The target was a PEGA domain-containing protein from unclassified Acidobacteriota: MKLSPRLALAVLPALVLAVGGCRQHAWDGECDAVVLNTSQCAVTVFVDGWEAVTVEPDRTRTVDNIGSGRHILESKDPTGRLLERRYIELRGGEDYYWHIDSCAPQ

The starting binder was a 115-residue nanobody: QVQLVESGGGLVQAGGSLRLSCAASGFTFRHAVFYWYRQAPGKEREWVAAIAGKGSYTEYADSVKGRFTISRDNAKNTVYLQMNSLKPEDTAVYYCYVDLDGEYWGQGTQVTVSA

Backbone model:
């Protein structure tokens, strides 16, 4: 047994979660992606093909509860035109930051 | 109530430096994403720099990259913009901005860079 349930488990799991961008009870793989939109257009973000959030110009939005591991992120303009596709890997430790500064296809 | 108060603007010769400050209150400073924007006369407001709420993530507009540095001091609830190697085209009103449950802008501080 890695940890004592009476003393260390409640504290250590919380402390381990505080160290990483993904939570350490990570069988649900909760990672966040923070989207900063400094472009001139609203941008819709997709995670693994699913529409996640629309970010208006000069706004910041967080996509919560993304599993750890490999993901495909896509951004589209208001007409549905693909602007960027990213292949990412999410690991424990850090949130993913995505700065979008252009309305032109990348 | 959310308040952002900029300071540190002024007149400086080209090649000089200024440090802008943005004092923040009325919200949890540690988690907010802060931005600097600027607006020159007759132009649209443009983004300059951003710092994520945890402080480890920064981004810069191409026009200021390598010359400007955004930073934060959690103990003082203050965000800074260190501006080095200033050029006349950096002349603008500089605004501190935070996106929380809405858009919150400071009053702006004038930076004027003379040739």
């Amino acid at each position: 047994m890695k940890l004592s349930p009476r003393l260390a488990l409640a504290v250590l799991p919380a402390l381990v979660l505080a160290v990483g961008g993904c939570r350490q009870h990570a069988w649900d793989g909760e990672c966040d992606a923070v989207v900063l939109n400094t472009s001139q257009c609203a941008v819709t973000v997709f995670v693994d093909g699913w529409e996640a959030v629309t970010v208006e110009p000069d706004r910041t939005r967080t996509v919560d509860n993304i599993g750890s591991g490999r993901h495909i992120l896509e951004s589209k303009d208001p007409t549905g035109r693909l602007l960027e596709r990213r292949y990412i890997e999410l690991r424990g430790g850090e949130d993913y930051y995505w700065h979008i500064d252009s309305c032109a296809p990348q | 109530q959310v308040q952002l108060v900029e300071s540190g603007g002024g007149l400086v010769q080209a090649g000089g430096s200024l440090r802008l400050s943005c004092a923040a209150s009325g919200f949890t400073f540690r988690h907010a994403v802060f931005y600097w924007y600027r607006q020159a006369p007759g132009k649209e407001r443009e983004w300059v720099a951003a710092i994520a709420g945890k402080g480890s993530y920064t981004e810069y507009a191409d026009s200021v990259k390598g010359r400007f540095t955004i930073s934060r001091d959690n103990a003082k609830n203050t965000v800074y913009l260190q501006m080095n190697s200033l050029k006349p085209e950096d002349t603008a009103v500089y605004y501190c901005y935070v996106d929380l449950d809405g858009e919150y802008w400071g009053q702006g501080t004038q930076v004027t860079v003379s040739a």

The site lay mostly on target strands, with Leu36, Thr38, Tyr97 and His99 beside a polar stretch running from Pro57 through Asp58, Arg59 and Thr60 to Arg61. Numbering is sequential along each chain, without an antibody scheme, and every substitution was in the binder. All structures and binding outcomes here were computed, and none was checked by experiment. Each mutant was compared with the template, the best design up to that point.

The first mutant combined Ala52 to Glu, Tyr57 to Glu and Glu103 to Asp. In CDR2, Ala52 had rested on target Tyr97, and Tyr57 on target Leu36 and Tyr97; in CDR3, Glu103 had lain against target Arg59. The predicted binding call was a large loss. No reliable pose emerged. Carboxylates are costly to bury against hydrophobic side chains, a plausible but untested explanation.

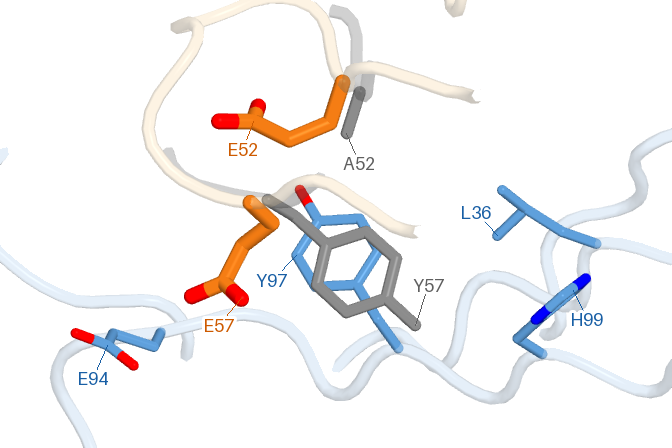
Tyr57 to Glu and Ala52 to Glu, overlaid on the template pose near target Leu36, Tyr97 and His99, with old side chains gray, new ones orange and target residues blue. Only one of the repeated predictions is pictured each time, with dashes for its possible hydrogen bonds; the text counts only contacts that most of the models share.

Glu103 to Arg, alone, reversed a charge lying against target Arg59. In silico, affinity improved greatly, and this mutant became the template. Arg103 still leaned on Arg59 and hydrogen-bonded to the backbone of target Pro57, while binder Trp47 picked up target Asp101. Reaching that backbone probably outweighed the repulsion between the arginines.

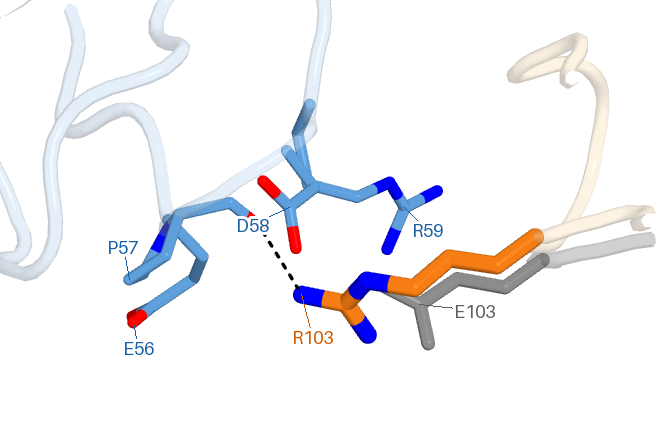
Glu103 to Arg, with target Glu56, Pro57, Asp58 and Arg59.

Asp99 to Glu came with Arg103 to Lys. Besides lying against target Arg59, Asp99 had formed salt bridges with Arg59 and Arg61 and a hydrogen bond to the Thr60 backbone; Arg103 had touched target Pro57 and Arg59. The pair sharply reduced predicted binding. The complex could not be modelled with confidence. Both charges were preserved, so side-chain length or shape probably mattered at one position or both.

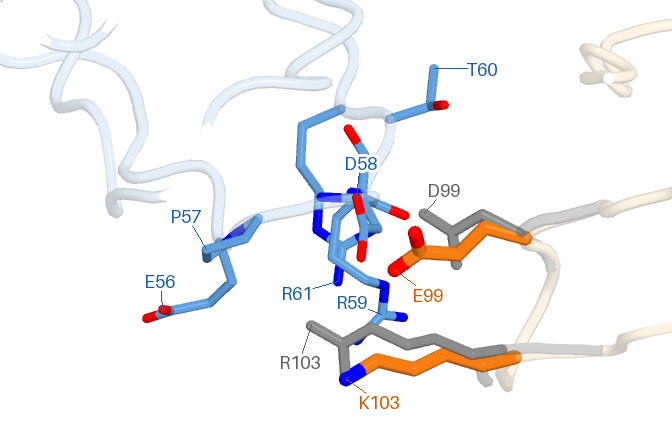
Asp99 to Glu and Arg103 to Lys, overlaid on the template pose beside target Pro57 through Arg61.

Asp99 to Leu and Arg103 to Tyr removed both charges from those same contacts around target Arg59. Afterward, computed affinity was far lower. There was no dependable pose to inspect, but leucine cannot make aspartate's salt bridges, which may have been enough.

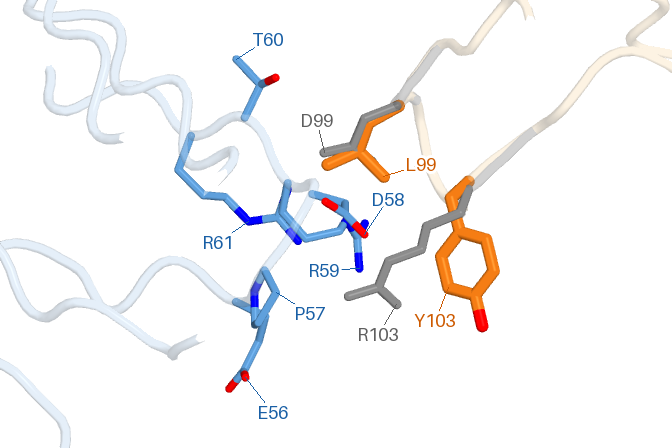
Asp99 to Leu and Arg103 to Tyr, overlaid on the template pose beside target Pro57 through Arg61.

Tyr35 to His was paired with Gly53 to Trp. Tyr35 had covered target Leu36 and Thr38 and hydrogen-bonded to Thr60, while the Gly53 backbone had bonded to target Tyr97. The modelled result was a loss. His35 kept only Leu36, and Trp53 found no lasting partner. Binder Glu59 gained a hydrogen bond to target His99, but binder Val33, Tyr37 and Trp47 lost packing on target Thr60, Asp58 and Asp101, respectively. Histidine was perhaps too short to replace tyrosine, though the tryptophan may have shared the blame.

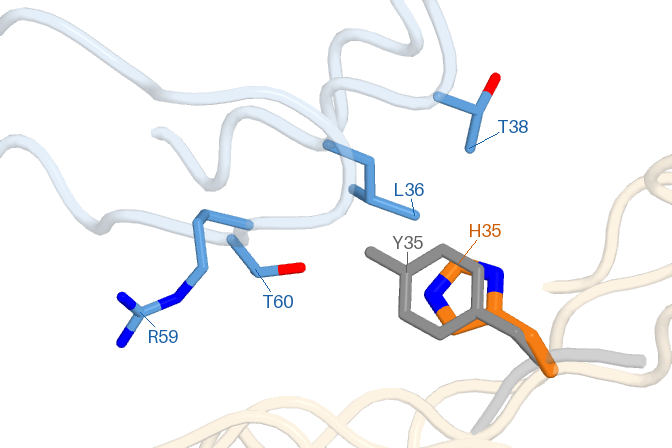
Tyr35 to His, with target Leu36, Thr38, Arg59 and Thr60.

Gly102 to Ser altered a CDR3 residue that only grazed target Arg59. Computed affinity was on par with the template, which was retained. Serine made equally little contact, suggesting room for a small side chain but nothing for it to gain.

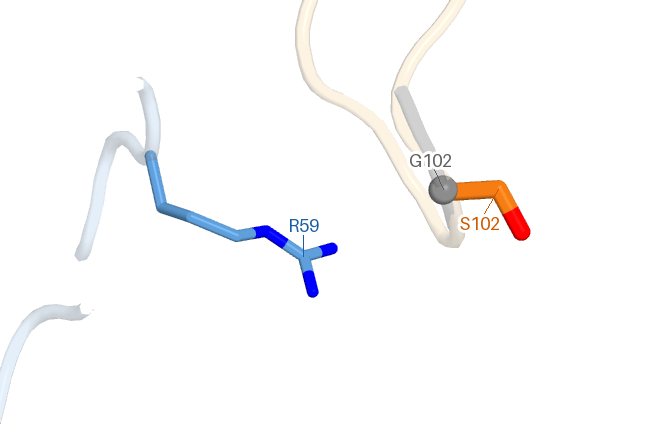
Gly102 to Ser, with target Arg59.

Gly53 to Pro replaced the residue whose backbone bonded to target Tyr97. This left predicted binding essentially unaltered, and the template stood. Proline, which has no amide hydrogen, rested against that ring instead, while binder Tyr57 slipped off target Leu36. The gains and losses apparently balanced.

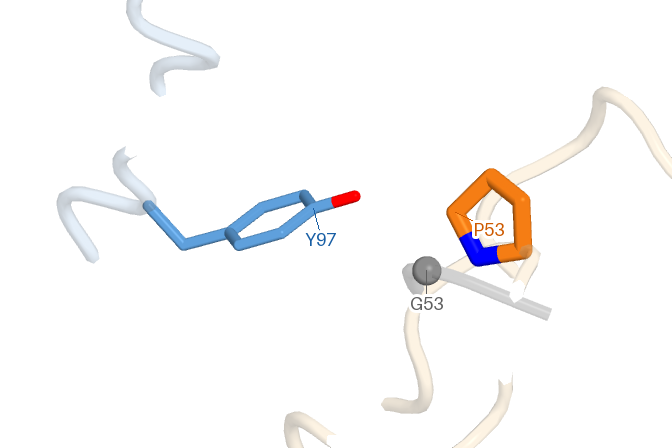
Gly53 to Pro, with target Tyr97.

Asp99 to Trp put a large ring in place of the carboxylate that engaged target Arg59, Thr60 and Arg61. Expected affinity was then much lower. Trp99 lay against Arg59, but the salt bridges and backbone bond were gone. Binder Arg103 also left Arg59, and Trp47 left target Asp101. This single substitution suggested that bulk could not replace the aspartate's polar network.

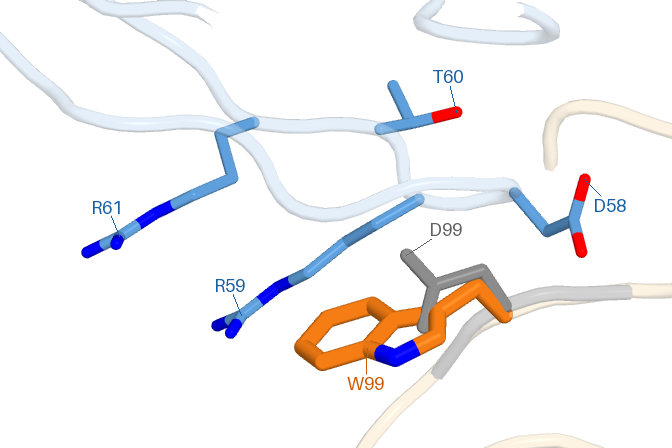
Asp99 to Trp, with target Asp58, Arg59, Thr60 and Arg61.

Phe34 to Val accompanied Tyr57 to Phe. Phe34 had made no persistent target contact, whereas Tyr57 had lain across target Leu36 and Tyr97. The predicted call was a gain, and both substitutions entered the template. Phe57 sat on target Tyr97 and His99, binder Glu59 gained a hydrogen bond to His99, and Val34 stayed off the target. Dropping the hydroxyl may have let the ring settle better, or Val34 may have acted through the binder's fold.

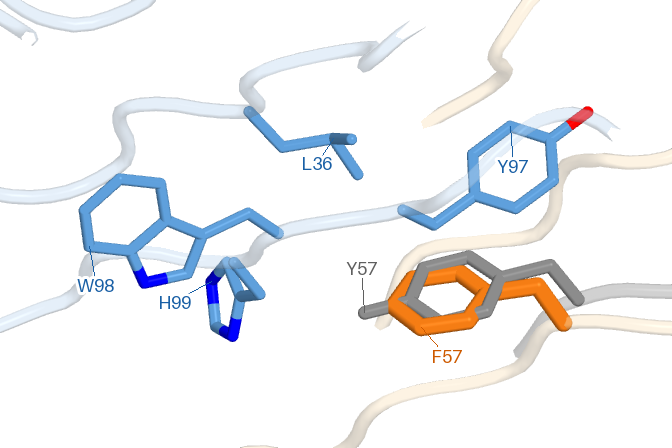
Tyr57 to Phe, with target Leu36, Tyr97, Trp98 and His99.

Gly53 to Thr, Glu59 to Tyr and Asp99 to Thr arrived together. The old residues had bonded to target Tyr97, His99 and the Arg59 to Arg61 stretch, respectively. In silico, affinity declined steeply. No trustworthy pose was found. Losing the charge of Asp99 was a likely cause, although the other substitutions could have contributed.

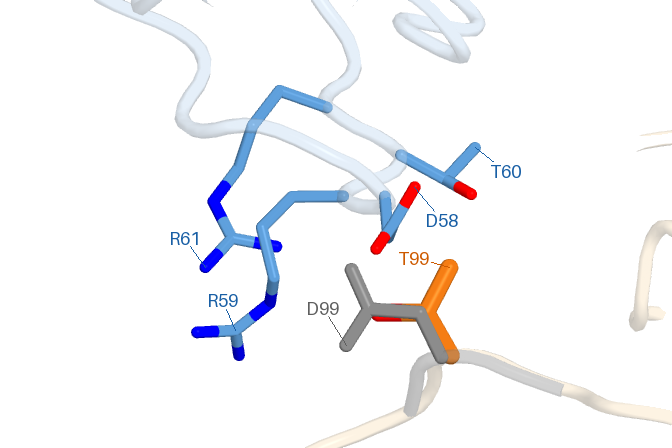
Asp99 to Thr, overlaid on the template pose beside target Asp58 through Arg61.

Ala52 to Pro and Gly53 to Leu changed neighbors that both touched target Tyr97. Together they made no real difference to modelled binding and were not kept. Pro52 stayed on the ring, while Leu53 had no stable contact. In CDR1, binder Arg30 formed a salt bridge with target Asp32, and His31 hydrogen-bonded to it and rested against it, perhaps offsetting the lost Gly53 bond.

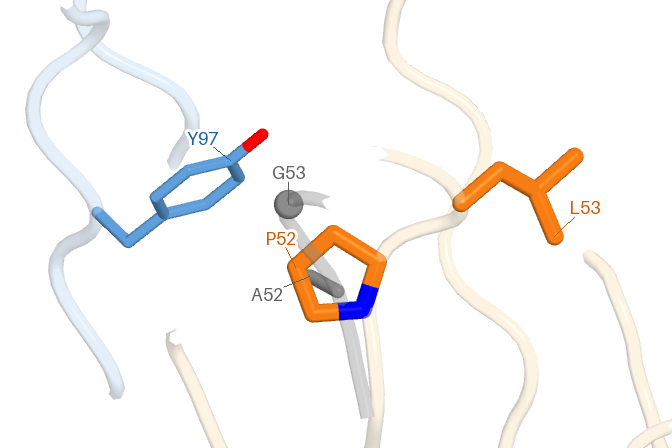
Ala52 to Pro and Gly53 to Leu, with target Tyr97.

Ala52 to Pro was then tried alone, again replacing the methyl group against target Tyr97. Predicted affinity was lower. Pro52 still touched the ring, so the contacts did not explain the drop. Comparison with the previous mutant suggested that Leu53 had compensated for the proline, possibly through those CDR1 contacts.

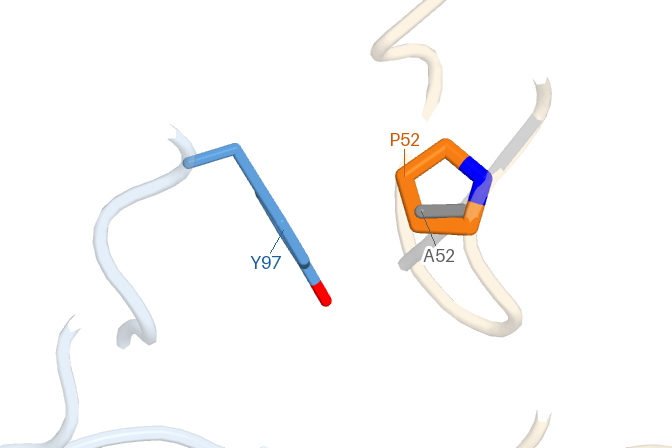
Ala52 to Pro near target Tyr97, with the template overlaid on the mutant pose.

Another mutant carried Val33 to Ile, Tyr97 to Phe and Leu100 to Phe. Val33 had touched target Leu36 and Thr60, binder Tyr97 had lain on target Asp58 and bonded to its backbone, and Leu100 had had no regular partner. The computed verdict was a large loss. The pose was too uncertain to read. Removing the tyrosine's hydroxyl or crowding position 33 might each have been responsible.

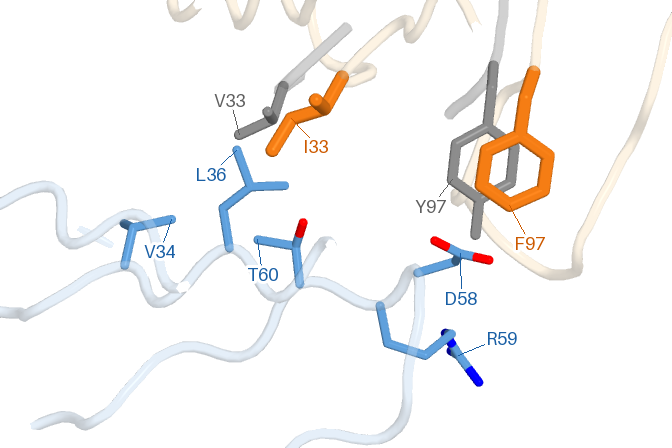
Val33 to Ile and Tyr97 to Phe, with target Val34, Leu36, Asp58 and Thr60.

Phe57 to Leu, Asp99 to Ala and Leu100 to Ala shrank three side chains. Phe57 had covered target Tyr97 and His99, Asp99 had held target Arg59 through Arg61, and Leu100 had stayed clear. Modelled affinity fell far below the template's. No convincing complex formed, probably because the carboxylate was missing, and perhaps the aromatic ring too.

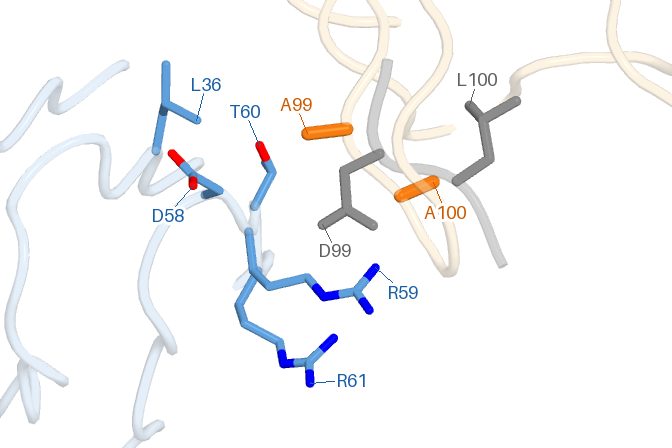
Asp99 to Ala and Leu100 to Ala, with target Leu36 and Asp58 through Arg61.

Lys54 to Arg exchanged basic residues at a CDR2 position with no consistent target contact. It did not appreciably alter predicted binding, so lysine stayed. Arginine also remained off the target, which likely explained the indifference.

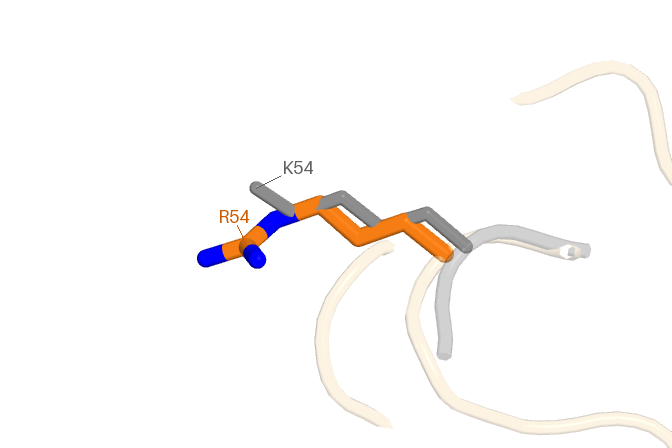
Lys54 to Arg, with no target residue near enough to draw.

Val33 to Ala, Asp99 to Glu and Gly102 to Ala followed. Val33 had met target Leu36 and Thr60, Asp99 had bridged target Arg59 and Arg61, and Gly102 had brushed Arg59. Expected affinity was far lower. The binder could not be placed reliably. As with the earlier Glu99 mutant, an extra methylene may have misplaced the carboxylate, but that substitution was never tested alone.

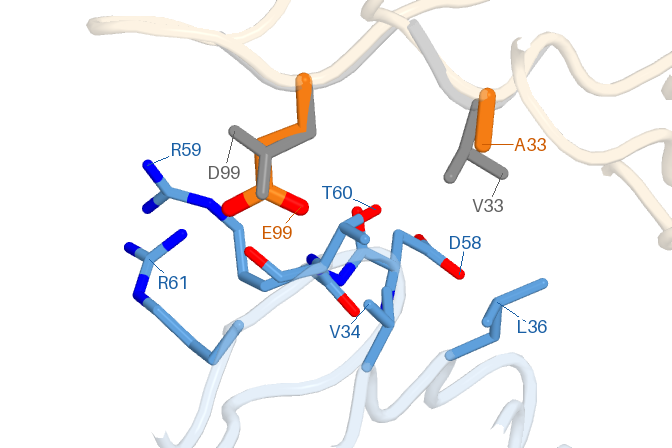
Asp99 to Glu and Val33 to Ala, overlaid on the template pose near target Leu36 and Asp58 through Arg61.

Tyr97 to Arg replaced the binder ring that lay on target Asp58 and bonded to its backbone. The predicted call was a large loss. Arg97 preserved both interactions, while binder Phe57 gained target Leu36 and Trp47 lost target Asp101. These shifts hardly explained so large a drop; a flexible, charged chain may have filled the space less well than a ring.

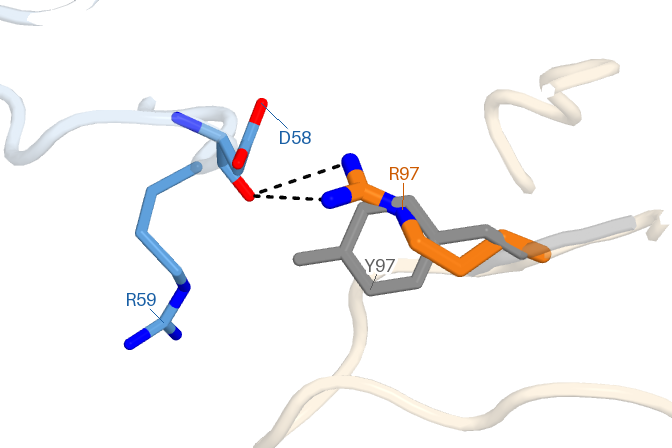
Binder Tyr97 to Arg, with target Asp58 and Arg59.

Phe29 to Asn, Gly53 to Leu and Gly55 to Ser were made together. Of the old residues, only Gly53 had steadily engaged the target, through its backbone bond to Tyr97. Computed affinity improved, and the mutant became the template. Ser55 now rested on target Tyr97, while Asn29 and Leu53 made no lasting contact. Binder Arg30 and His31 again engaged target Asp32, as in the earlier Leu53 mutant. Leucine may have helped reposition the loops, but the gain could not be assigned to one substitution.

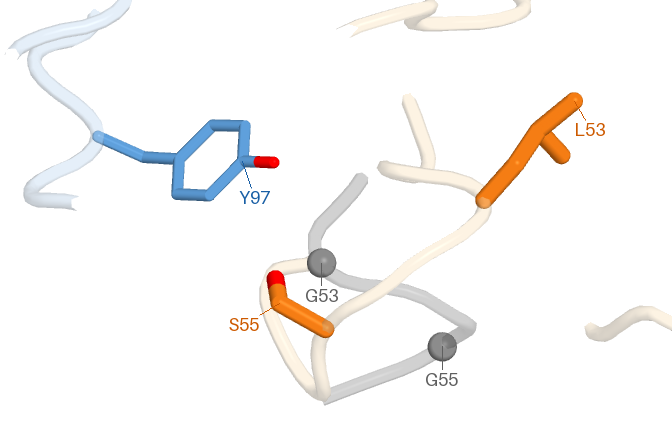
Gly55 to Ser and Gly53 to Leu near target Tyr97, with the previous template overlaid on the mutant pose.

This was the best design overall, with a confidently modelled interface and predicted binding far better than at the start. It carried Phe29 to Asn, Phe34 to Val, Gly53 to Leu, Gly55 to Ser, Tyr57 to Phe and Glu103 to Arg.

Its sequence was: QVQLVESGGGLVQAGGSLRLSCAASGFTNRHAVVYWYRQAPGKEREWVAAIALKSSFTEYADSVKGRFTISRDNAKNTVYLQMNSLKPEDTAVYYCYVDLDGRYWGQGTQVTVSA

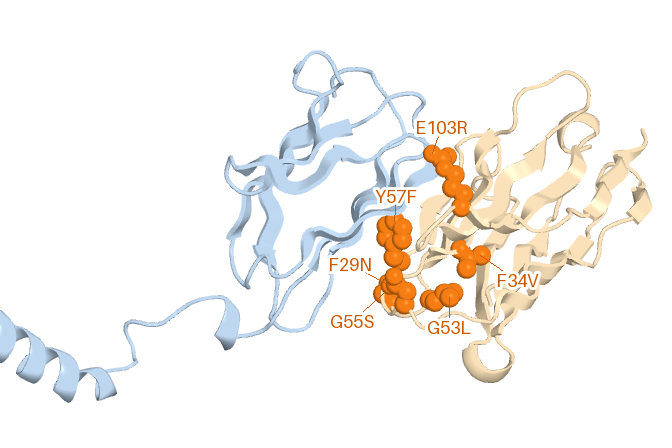
The final complex, with the target pale blue, the binder pale orange and side chains that differ from the start as orange spheres.

Against the target's polar stretch, the predictions favored aspartate at binder position 99, pairing with target Arg59 and Arg61 and bonding to the Thr60 backbone. They favored arginine at binder 103, reaching the target Pro57 backbone despite the like charge nearby, and tyrosine at binder 97 against target Asp58, which binder Tyr37 and Arg45 also engaged.

Over target Leu36, Thr38, Tyr97 and His99, the favored surface was largely aromatic: binder Tyr35, whose hydroxyl could reach target Thr60, with Trp47 and Phe57. Small Val33, Ala52 and Ser55 filled in around them, and binder Glu59 bonded to target His99. At the edge, target Asp32 and Asp95 suited the positive charge and hydrogen bonding of binder Arg30 and His31. Several of these residues were never varied alone, so their roles rested mainly on the modelled contacts.

The predictions argued against replacing binder Asp99 or Tyr97, and against proline alone at 52. Less directly, they disfavored acidic residues at 52 and 57 or a shorter ring at 35. Conservative substitutions at binder 54 and 102, away from the main contacts, offered no predicted benefit.